Side-chain swaps in an antibody Fv modelled against ribosome-binding factor A

The target is bacterial ribosome-binding factor A: MTNPRLSKIKHSQRESLLLHTIAPLFMQIMQDEPQLAGFTITRAELSPKKNSCVIFFHTLGGIKEFEDKRKILVLYKPSLRQALSKSIHGRYTPELRFAYDAQLDKQRRIDDLIDKLKEEGKL

The starting Fv, with its heavy chain (HC) and light chain (LC) each numbered sequentially: VH: QVQLKESGPGLVAPSQSLSITCTVSGFSLTSFGVHWVRQPPGKGLEWLGVISALDTKRYNSALMSRVSISKDNSKSQVFLKMKSLQTDDTAMYYCARRPERGPGSYFGMAYWGQGTSVTVSS VL: QAVVTQESALTTSPGETVTLTCRSSTGAITTSNYPNWVQEKPDHLFTGLIGGTSNRVPGVPARFSGSLIGDKAALTITGAQTEDEAIYFCALYEGLERVFGGGTKLTVL

Structure prediction before any mutation:
């Protein structure tokens, strides 16, 4: 008998665990992969069944840079899954997917507008 | 002290396979990727591939059907395997590593082994 | 497949400034090619000098500098010394792989 509030907390805790496990691994990848230096992990979304995890990235070159260099990320998918399986005490390691986080592009456009307004004296 | 040392068979017959071992010390293969490079006699350098700290591999596209890189982290060894050798595969073979991370960017191949000579001849 | 081109040979004198260049067949070299410069001294002694266009490997003398000049990557030796006589290779990121130039033999008379 699972409390619905407790189930949401456990789901969010597992997403945080996945993110905390993958983020250091990605920092290590960037030391060997300079072409990924403009990439930042922003969040992780675990599916309701916990069998798939989407890792979201933002890039300095936007979605075009992400799509151009996505093939480098894909090369690391097996290694990331293996490292996750060793770090996570559950019996199932989710499938990994990579996606671009467009939410930061939206925020950057807002910030750019604010900076332009400050530069023009309108704030 | 960072060191890399290659060892290989020296002489290999055409159509046979090559296996070279790079033994490293002064660093962990879980922290640093290792590159393979060769130099044919009297010629320049040819990048063969890399195995990353996380065991991800990339290869020279012209050679990728013949080249395989693997490692054993516990033995501090990286392996280059190459099949279907021909006489133009005669070269010095090197393994190399990047320096410790500096500010900004990729430093490339900073620390090199002494190399091992491979001659492909019948 | 990309071809990376360097001068085959250059001659300089002690105290002079010399610039070696590196050019790609695929277009202008940018910081996204991560130019890397490697020195070969006698008996196959290889040492990295510069990576990521301009970043010196720790312990490399300050007289070595890297830059982009026009469409090319450049290695500049300011105040060349006799021990700088060597073969110098550039390497570029081209797609998923590294491509070396043919090397420049630098003679210091």
């Amino acid at each position: 008998m699972t409390n619905p509030r407790l189930s949401k907390i456990k789901h969010s805790q597992r997403e945080s665990l996945l993110l905390h496990t993958i983020a250091p691994l990605f920092m290590q990848i960037m030391q060997d992969e300079p072409q990924l230096a403009g990439f930042t992990i922003t969040r992780a979304e675990l599916s309701p069944k916990k069998n798939s995890c989407v890792i979201f990235f933002h890039t300095l070159g936007g979605i075009k840079e992400f799509e151009d260099k996505r093939k480098i990320l894909v090369l690391y998918k097996p290694s990331l899954r293996q490292a996750l399986s060793k770090s996570i005490h559950g019996r199932y390691t989710p499938e990994l997917r990579f996606a671009y986080d467009a939410q930061l592009d939206k925020q950057r456009r807002i910030d750019d507008l604010i900076d332009k307004l400050k530069e023009e004296g309108k704030l | 002290q960072v060191q890399l040392k290659e060892s290989g068979p020296g002489l290999v017959a055409p159509s046979q396979s090559l296996s070279i071992t790079c033994t490293v010390s002064g660093f962990s293969l879980t922290s640093f990727g290792v590159h393979w490079v060769r130099q044919p006699p009297g010629k320049g350098l040819e990048w063969l591939g890399v195995i990353s700290a996380l065991d991800t591999k990339r290869y020279n596209s012209a050679l990728m059907s013949r080249v395989s890189i693997s490692k054993d982290n516990s033995k501090s060894q990286v392996f280059l395997k190459m099949k279907s050798l021909q006489t133009d595969d005669t070269a010095m073979y090197y393994c190399a590593r990047r320096p410790e991370r500096g500010p900004g960017s990729y430093f490339g191949m900073a620390y090199w082994g002494q190399g091992t000579s491979v001659t492909v001849s019948s | 497949q990309a071809v990376v081109t360097q001068e085959s040979a250059l001659t300089t004198s002690p105290g002079e400034t010399v610039t070696l260049t590196c050019r790609s067949s695929t277009g202008a070299i940018t910081t996204s090619n991560y130019p890397n410069w490697v020195q070969e001294k006698p008996d196959h002694l290889f040492t990295g000098l510069i990576g990521g266009t301009s970043n010196r490997v720790p312990g490399v003398p300050a007289r070595f500098s890297g830059s982009l000049i026009g469409d090319k990557a450049a290695l500049t030796i300011t105040g060349a010394q006799t021990e700088d006589e060597a073969i110098y290779f550039c390497a570029l990121y081209e797609g998923l792989e590294r491509v070396f130039g043919g090397g420049t033999k630098l003679t210091v008379l």

Every structure and every effect on binding described here is a computed prediction, not a measurement.

The first mutant is HC p.Arg101Gln + LC p.Tyr93His + LC p.Leu96Phe. In the starting design, which serves as the baseline, HC Arg101 rests against target Gln31, LC Tyr93 against target Pro34 and Gln35, and LC Leu96 against target Lys71, Ile72 and Leu75. Modelled in complex with the target, the mutant is seemingly a weaker binder. HC Gln101 finds no lasting partner, LC His93 and LC Tyr34 no longer reach target Gln35, and LC Phe96 misses target Leu75. Each swap gives up some packing, so they may share the blame.

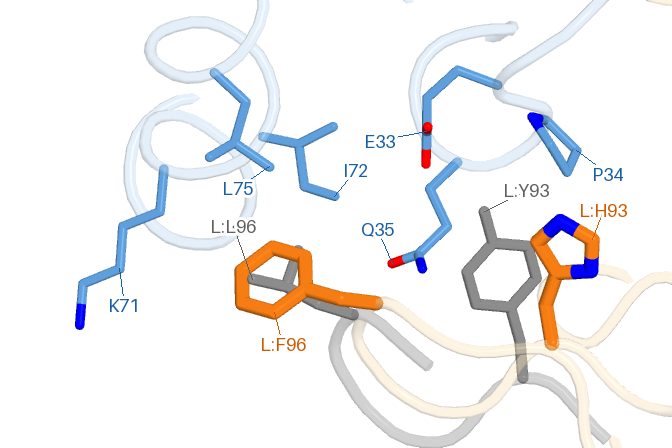
LC p.Leu96Phe + LC p.Tyr93His near target Pro34, Gln35, Lys71, Ile72 and Leu75, with old side chains gray, new ones orange and target residues blue. These views use one predicted model apiece and draw its polar contacts as dashes; the text goes by what most predictions agree on, which may be fewer bonds.

Next comes HC p.Gly33Ala + HC p.Asp55Leu + HC p.Arg98Asn. The backbone of HC Gly33 hydrogen-bonds to target Asp32, and HC Asp55 only grazes target Ser79. HC Arg98 forms a salt bridge with target Asp32, and both packs against and hydrogen-bonds to target Gln31. The mutant's predicted affinity is far lower than the baseline's. The model cannot place it reliably on the target. A short, neutral asparagine lacks arginine's reach and charge, a plausible cause, though the added methyl at HC 33 could also crowd the site.

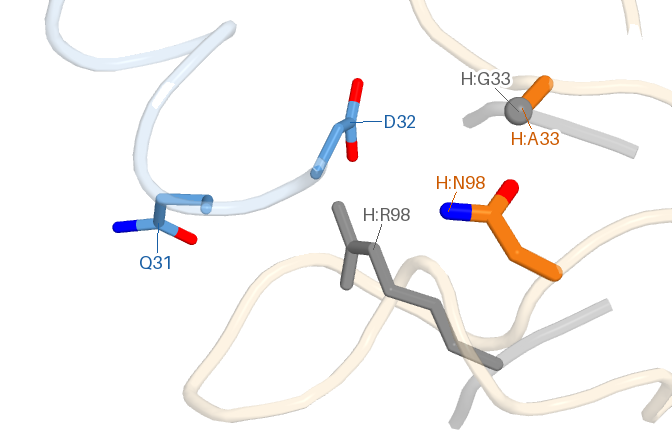
HC p.Arg98Asn + HC p.Gly33Ala beside target Gln31 and Asp32.

In HC p.Ala53Asn + LC p.Tyr93Phe, the original alanine touches target Gln28 and bonds through its backbone to target Asp32, while the tyrosine lies against target Pro34 and Gln35. After these swaps, the binder is expected to hold the target more loosely than the baseline does. HC Asn53 keeps the Gln28 contact but loses the backbone bond, and HC Ser52 also parts from target Asp32. LC Phe93 touches only target Pro34. The larger residue at HC 53 may displace its loop, but the missing tyrosine hydroxyl could matter too.

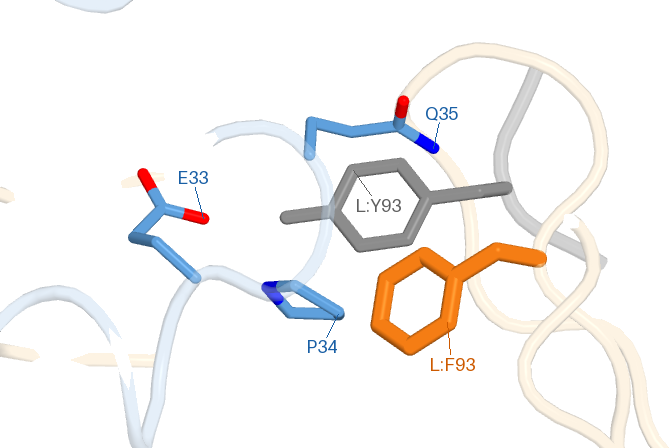
LC p.Tyr93Phe with target Glu33, Pro34 and Gln35.

The mutant HC p.Leu54Asn + HC p.Thr56Ile + HC p.Arg58Ile alters CDR-H2. HC Leu54 sits on target Leu25 and Ile29, with its backbone bonded to target Ser79. HC Thr56 covers target Leu75 and Tyr76 and also hydrogen-bonds to Ser79. HC Arg58 pairs with target Glu33 and leans on Leu75. The predicted grip loosens sharply, and no trustworthy complex emerges. Putting a polar amide on a hydrophobic patch and removing a salt-bridging charge are both likely to be costly.

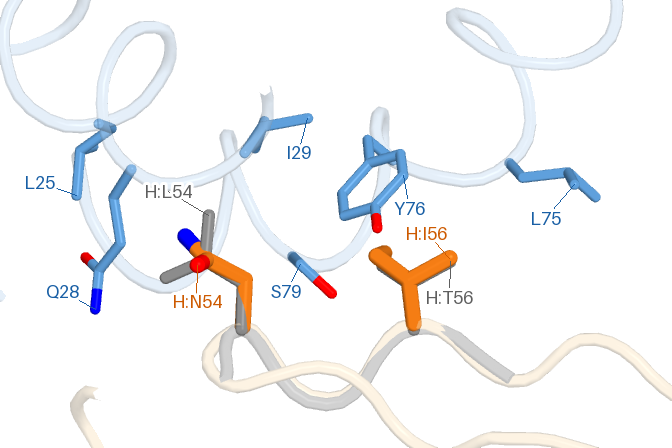
HC p.Leu54Asn + HC p.Thr56Ile, overlaid on the baseline's pose, near target Leu25, Ile29, Leu75, Tyr76 and Ser79.

With HC p.Phe32Thr + HC p.Leu54Asp + HC p.Tyr106Arg, the residues replaced are a phenylalanine that skims target Asp32, the leucine on target Leu25 and Ile29, and a tyrosine lying against target Pro34. The mutant is modelled as a much weaker binder, with no dependable position on the target. Charged groups now stand where leucine and tyrosine met nonpolar surfaces, and burying them would probably mean shedding water for little return.

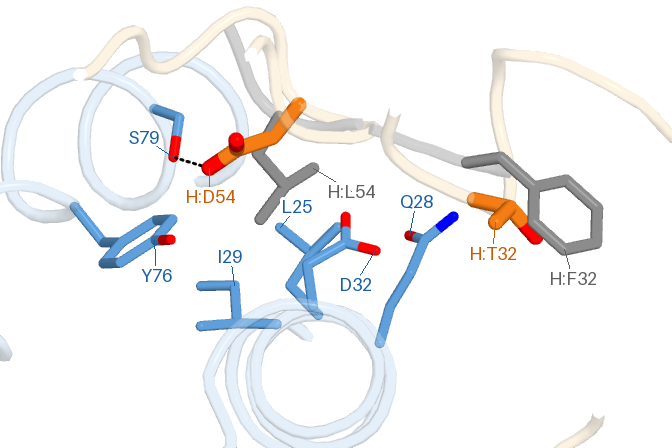
HC p.Leu54Asp + HC p.Phe32Thr with target Leu25, Ile29, Asp32, Tyr76 and Ser79.

The pair LC p.Tyr93Asn + LC p.Leu96Phe returns to CDR-L3, where the tyrosine meets target Pro34 and Gln35 and the leucine meets target Lys71, Ile72 and Leu75. Computed affinity is lower than that of the baseline. The placement is too uncertain to show new contacts. Asparagine offers proline no ring to stack on, and a rigid phenylalanine may fit the target helix less well than leucine, but the two effects cannot be separated.

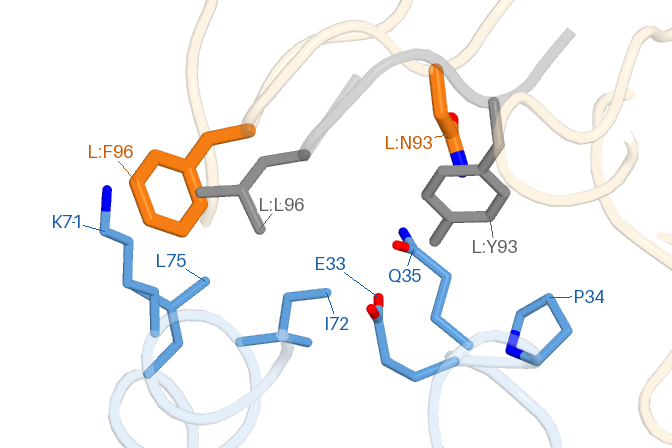
LC p.Leu96Phe + LC p.Tyr93Asn beside target Pro34, Gln35, Lys71, Ile72 and Leu75.

Next is HC p.Thr30Ser + HC p.Leu54Phe + LC p.Tyr34Glu. HC Thr30 makes a backbone hydrogen bond to target Gln28, and HC Leu54 covers target Leu25 and Ile29. LC Tyr34 packs against target Pro34 and Gln35 and hydrogen-bonds to the proline's backbone. After these swaps, the binder is predicted to hold on about as tightly as the baseline, which stays in place. HC Phe54 keeps the leucine's contacts and spreads onto target Gln28, Tyr76 and Ser79. HC Ser30 lets go of the target, and LC Glu34 keeps its packing without the hydrogen bond. Gains and losses may cancel.

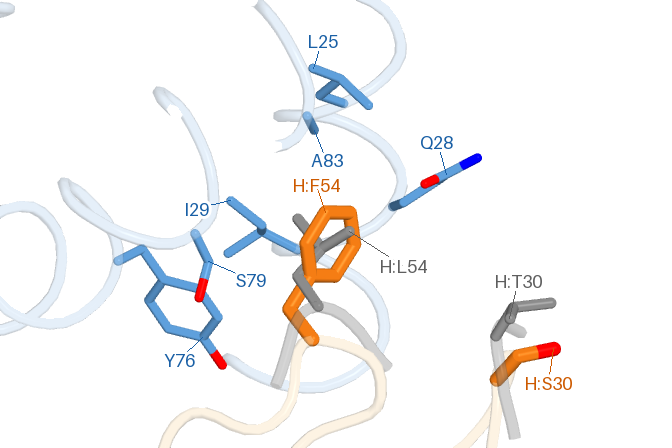
HC p.Leu54Phe + HC p.Thr30Ser among target Leu25, Gln28, Ile29, Tyr76 and Ser79.

In HC p.Thr56Ser + LC p.Tyr93Arg, the outgoing threonine touches target Leu75 and Tyr76 and bonds to Ser79, and the outgoing tyrosine rests on target Pro34 and Gln35. The modelled grip loosens greatly, leaving no credible bound arrangement. Serine keeps threonine's hydroxyl but lacks its methyl, while arginine trades an aromatic face for a flexible, charged chain. Both plausibly reduce nonpolar packing.

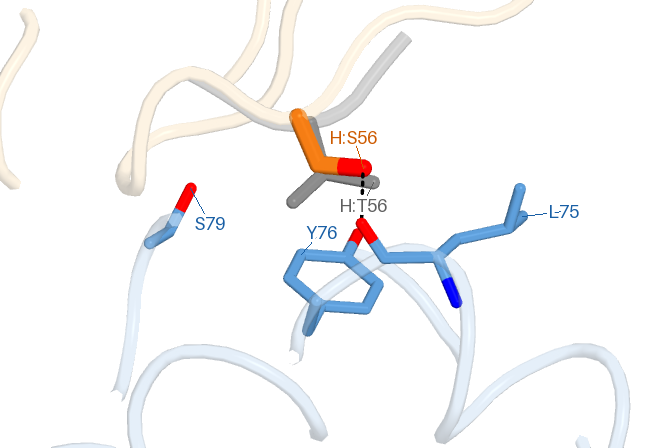
HC p.Thr56Ser next to target Leu75, Tyr76 and Ser79.

The mutant HC p.Phe32Ser + LC p.Gly95Leu + LC p.Arg98Ala replaces residues with little side-chain contact. HC Phe32 skims target Asp32, LC Gly95 bonds through its backbone to target Gln35, and LC Arg98 has no regular target partner. In the modelled complex it is seemingly a stronger binder, and it becomes the baseline. LC Leu95 keeps the backbone bond and adds packing on target Ile72. HC Ser52 gains a hydrogen bond to target Tyr76, while LC Leu96 slips off target Leu75. HC Ser32 and LC Ala98 contribute almost no contact. Filling the space beside a hydrophobic residue is the most visible explanation, although the swaps are not tested separately.

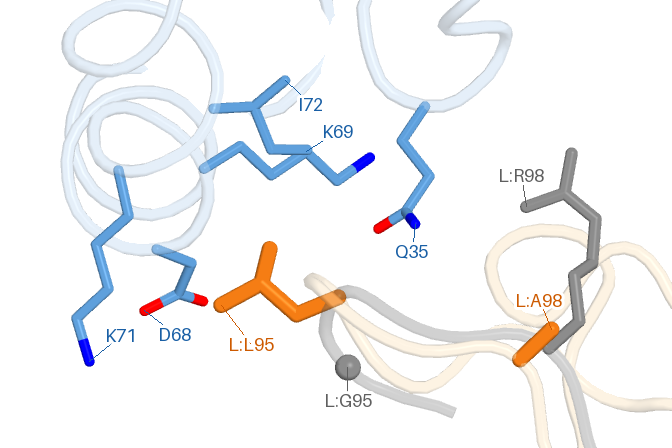
LC p.Gly95Leu + LC p.Arg98Ala, shown with target Gln35, Lys69, Lys71 and Ile72.

On this new baseline comes HC p.Thr56Val + LC p.Ser32His. HC Thr56 lies on target Leu75 and Tyr76 with its hydrogen bond to Ser79, and LC Ser32 only brushes target Gln35 and Lys69. Predicted affinity is higher, so both swaps are carried forward. HC Val56, shaped much like threonine, retains the packing and gives up the hydrogen bond. LC His32 hydrogen-bonds to target Lys69 and, through its backbone, to target Gln35. Meanwhile LC Tyr34 loses its packing on that glutamine, and LC Leu95 its backbone bond to it. Shape may matter more than the hydroxyl at HC 56, and histidine's longer reach may add a useful polar anchor.

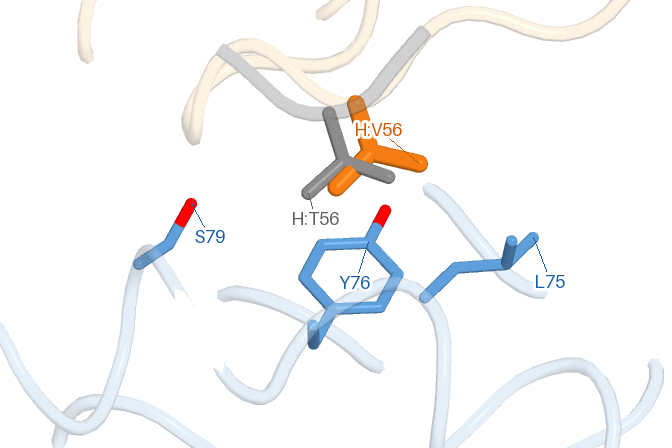
HC p.Thr56Val beside target Leu75, Tyr76 and Ser79.

Then comes HC p.Ser32Leu + HC p.Arg98Lys + LC p.Leu95Ile. In the current baseline, HC Ser32 grazes target Asp32. HC Arg98 forms its salt bridge with that aspartate, packs on target Gln31 and bonds to the glutamine's backbone. LC Leu95 now lies across target Lys69, Lys71 and Ile72. After these swaps, the binder is expected to hold the target more tightly, and this mutant takes over as the baseline. HC Leu32 gains packing on target Gln31. HC Lys98 packs on and hydrogen-bonds to the same residue, but the salt bridge is gone. LC Ile95 keeps target Lys69 and Ile72. Closer enclosure of target Gln31 may help, though the contacts do not fully explain the gain.

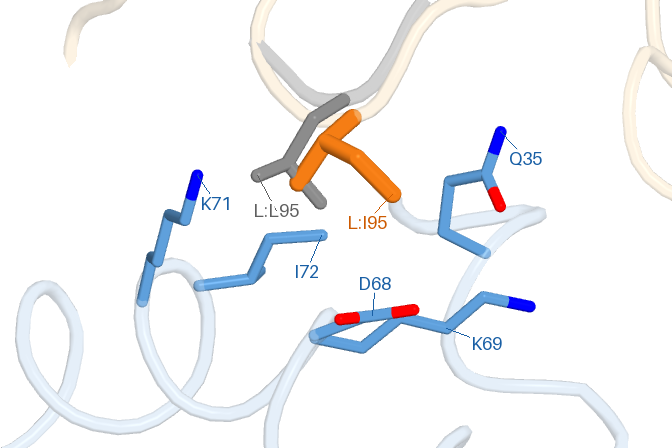
LC p.Leu95Ile with target Gln35, Lys69, Lys71 and Ile72.

The mutant HC p.Lys98Glu + LC p.Tyr93Leu + LC p.Leu96Phe changes the lysine holding target Gln31, the tyrosine that packs on target Pro34 and now bonds through its backbone to Gln35, and the leucine touching target Lys71. The computed grip loosens markedly, and the model settles on no convincing complex. A negative charge near target Asp32 is likely to be repelled, and the light-chain swaps may add to the damage.

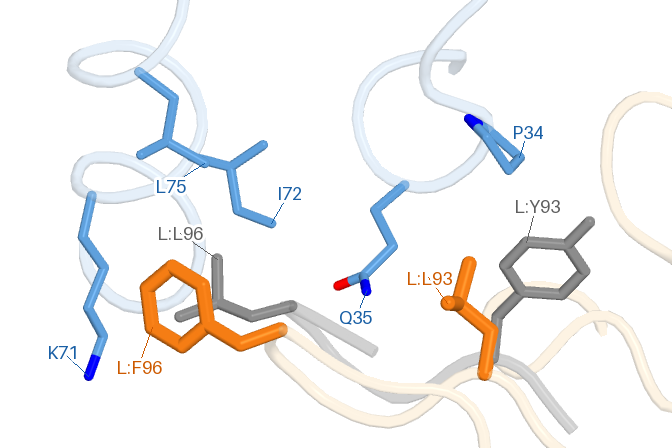
LC p.Leu96Phe + LC p.Tyr93Leu near target Pro34, Gln35, Lys71, Ile72 and Leu75.

In HC p.Ser31Asn + HC p.Leu32Ile + HC p.Leu54Phe, the baseline's HC Ser31 brushes target Gln28 and HC Leu32 rests on target Gln31. HC Leu54 now packs on target Ile29 and Tyr76, with its backbone bonded to Ser79. The mutant is modelled as a far weaker binder. HC Asn31 and Ile32 only skim target Asp32. HC Phe54 extends to target Leu25 and Gln28 but loses the backbone bond. HC Thr30 drops its bond to target Gln28, and HC Ser52 its contacts with target Asp32 and Tyr76, while LC Tyr34 and Ile95 pick up target Gln35. Since phenylalanine at HC 54 appeared earlier with no net penalty, the trouble may lie in CDR-H1 or in the combination.

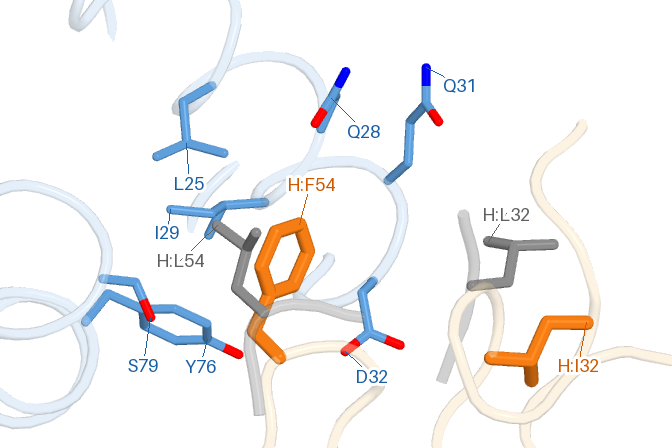
HC p.Leu54Phe + HC p.Leu32Ile among target Leu25, Gln28, Ile29, Gln31, Asp32, Tyr76 and Ser79.

With HC p.Leu32Phe + HC p.Gly33His + LC p.Tyr93Ser, the swaps fall on the leucine against target Gln31, the glycine bonded to target Asp32 and the tyrosine on target Pro34. Predicted affinity is far below the baseline's, and the binder's placement is unreliable. The starting design accommodates phenylalanine at HC 32, so the likelier causes are a bulky ring in place of glycine and the loss of the tyrosine's packing.

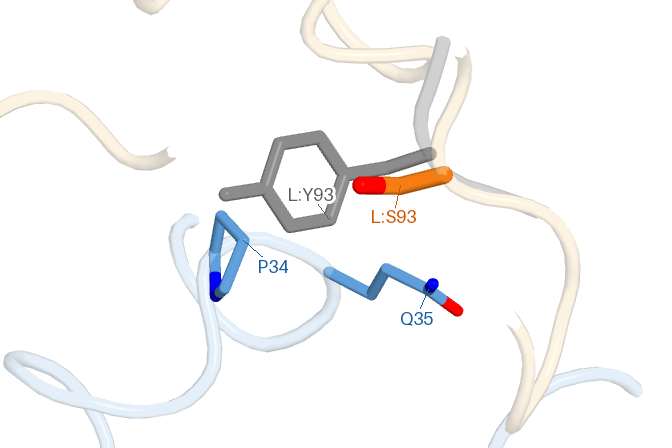
LC p.Tyr93Ser beside target Pro34 and Gln35.

The best design overall carries HC p.Phe32Leu + HC p.Thr56Val + HC p.Arg98Lys + LC p.Ser32His + LC p.Gly95Ile + LC p.Arg98Ala. It is predicted to bind far better than the starting Fv, with a confidently modelled interface.

Its sequence is: VH: QVQLKESGPGLVAPSQSLSITCTVSGFSLTSLGVHWVRQPPGKGLEWLGVISALDVKRYNSALMSRVSISKDNSKSQVFLKMKSLQTDDTAMYYCARKPERGPGSYFGMAYWGQGTSVTVSS VL: QAVVTQESALTTSPGETVTLTCRSSTGAITTHNYPNWVQEKPDHLFTGLIGGTSNRVPGVPARFSGSLIGDKAALTITGAQTEDEAIYFCALYEILEAVFGGGTKLTVL

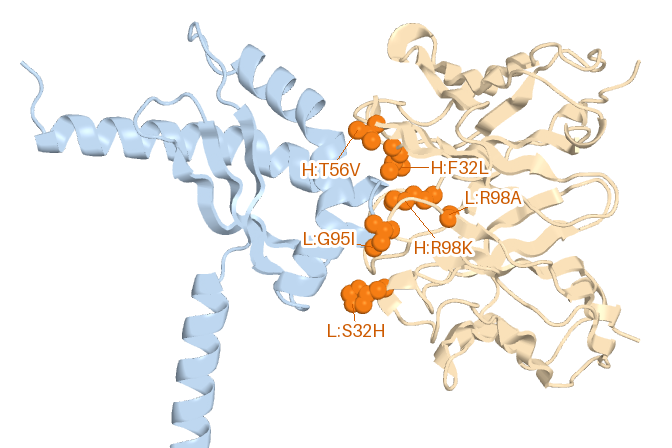
The whole final complex, with the target pale blue, the binder pale orange and side chains that differ from the start as orange spheres.

Against this target, the predictions favor nonpolar side chains on the helical surfaces: leucine at HC 54 for target Ile29 and Tyr76, valine at HC 56 for target Leu75 and Tyr76, and isoleucine or leucine at LC 95 for target Lys69 and Ile72, with leucine kept at LC 96. Around target Gln31, Asp32 and Glu33, they favor leucine at HC 32, small residues at HC 33 and 53 (glycine and alanine) whose backbones can reach the aspartate, and long, positive side chains at HC 58, 98 and 101. Target Pro34 is covered by aromatic rings from LC Tyr34, LC Tyr93 and HC Phe107, while LC His32 links target Gln35 and Lys69.

The predictions disfavor polar or acidic residues at HC 54, asparagine or glutamate at HC 98, anything larger than glycine at HC 33, phenylalanine at LC 96, and every replacement tried for LC Tyr93. Because all the swaps come in groups, these preferences are inferences from combinations, and none is established for a single residue.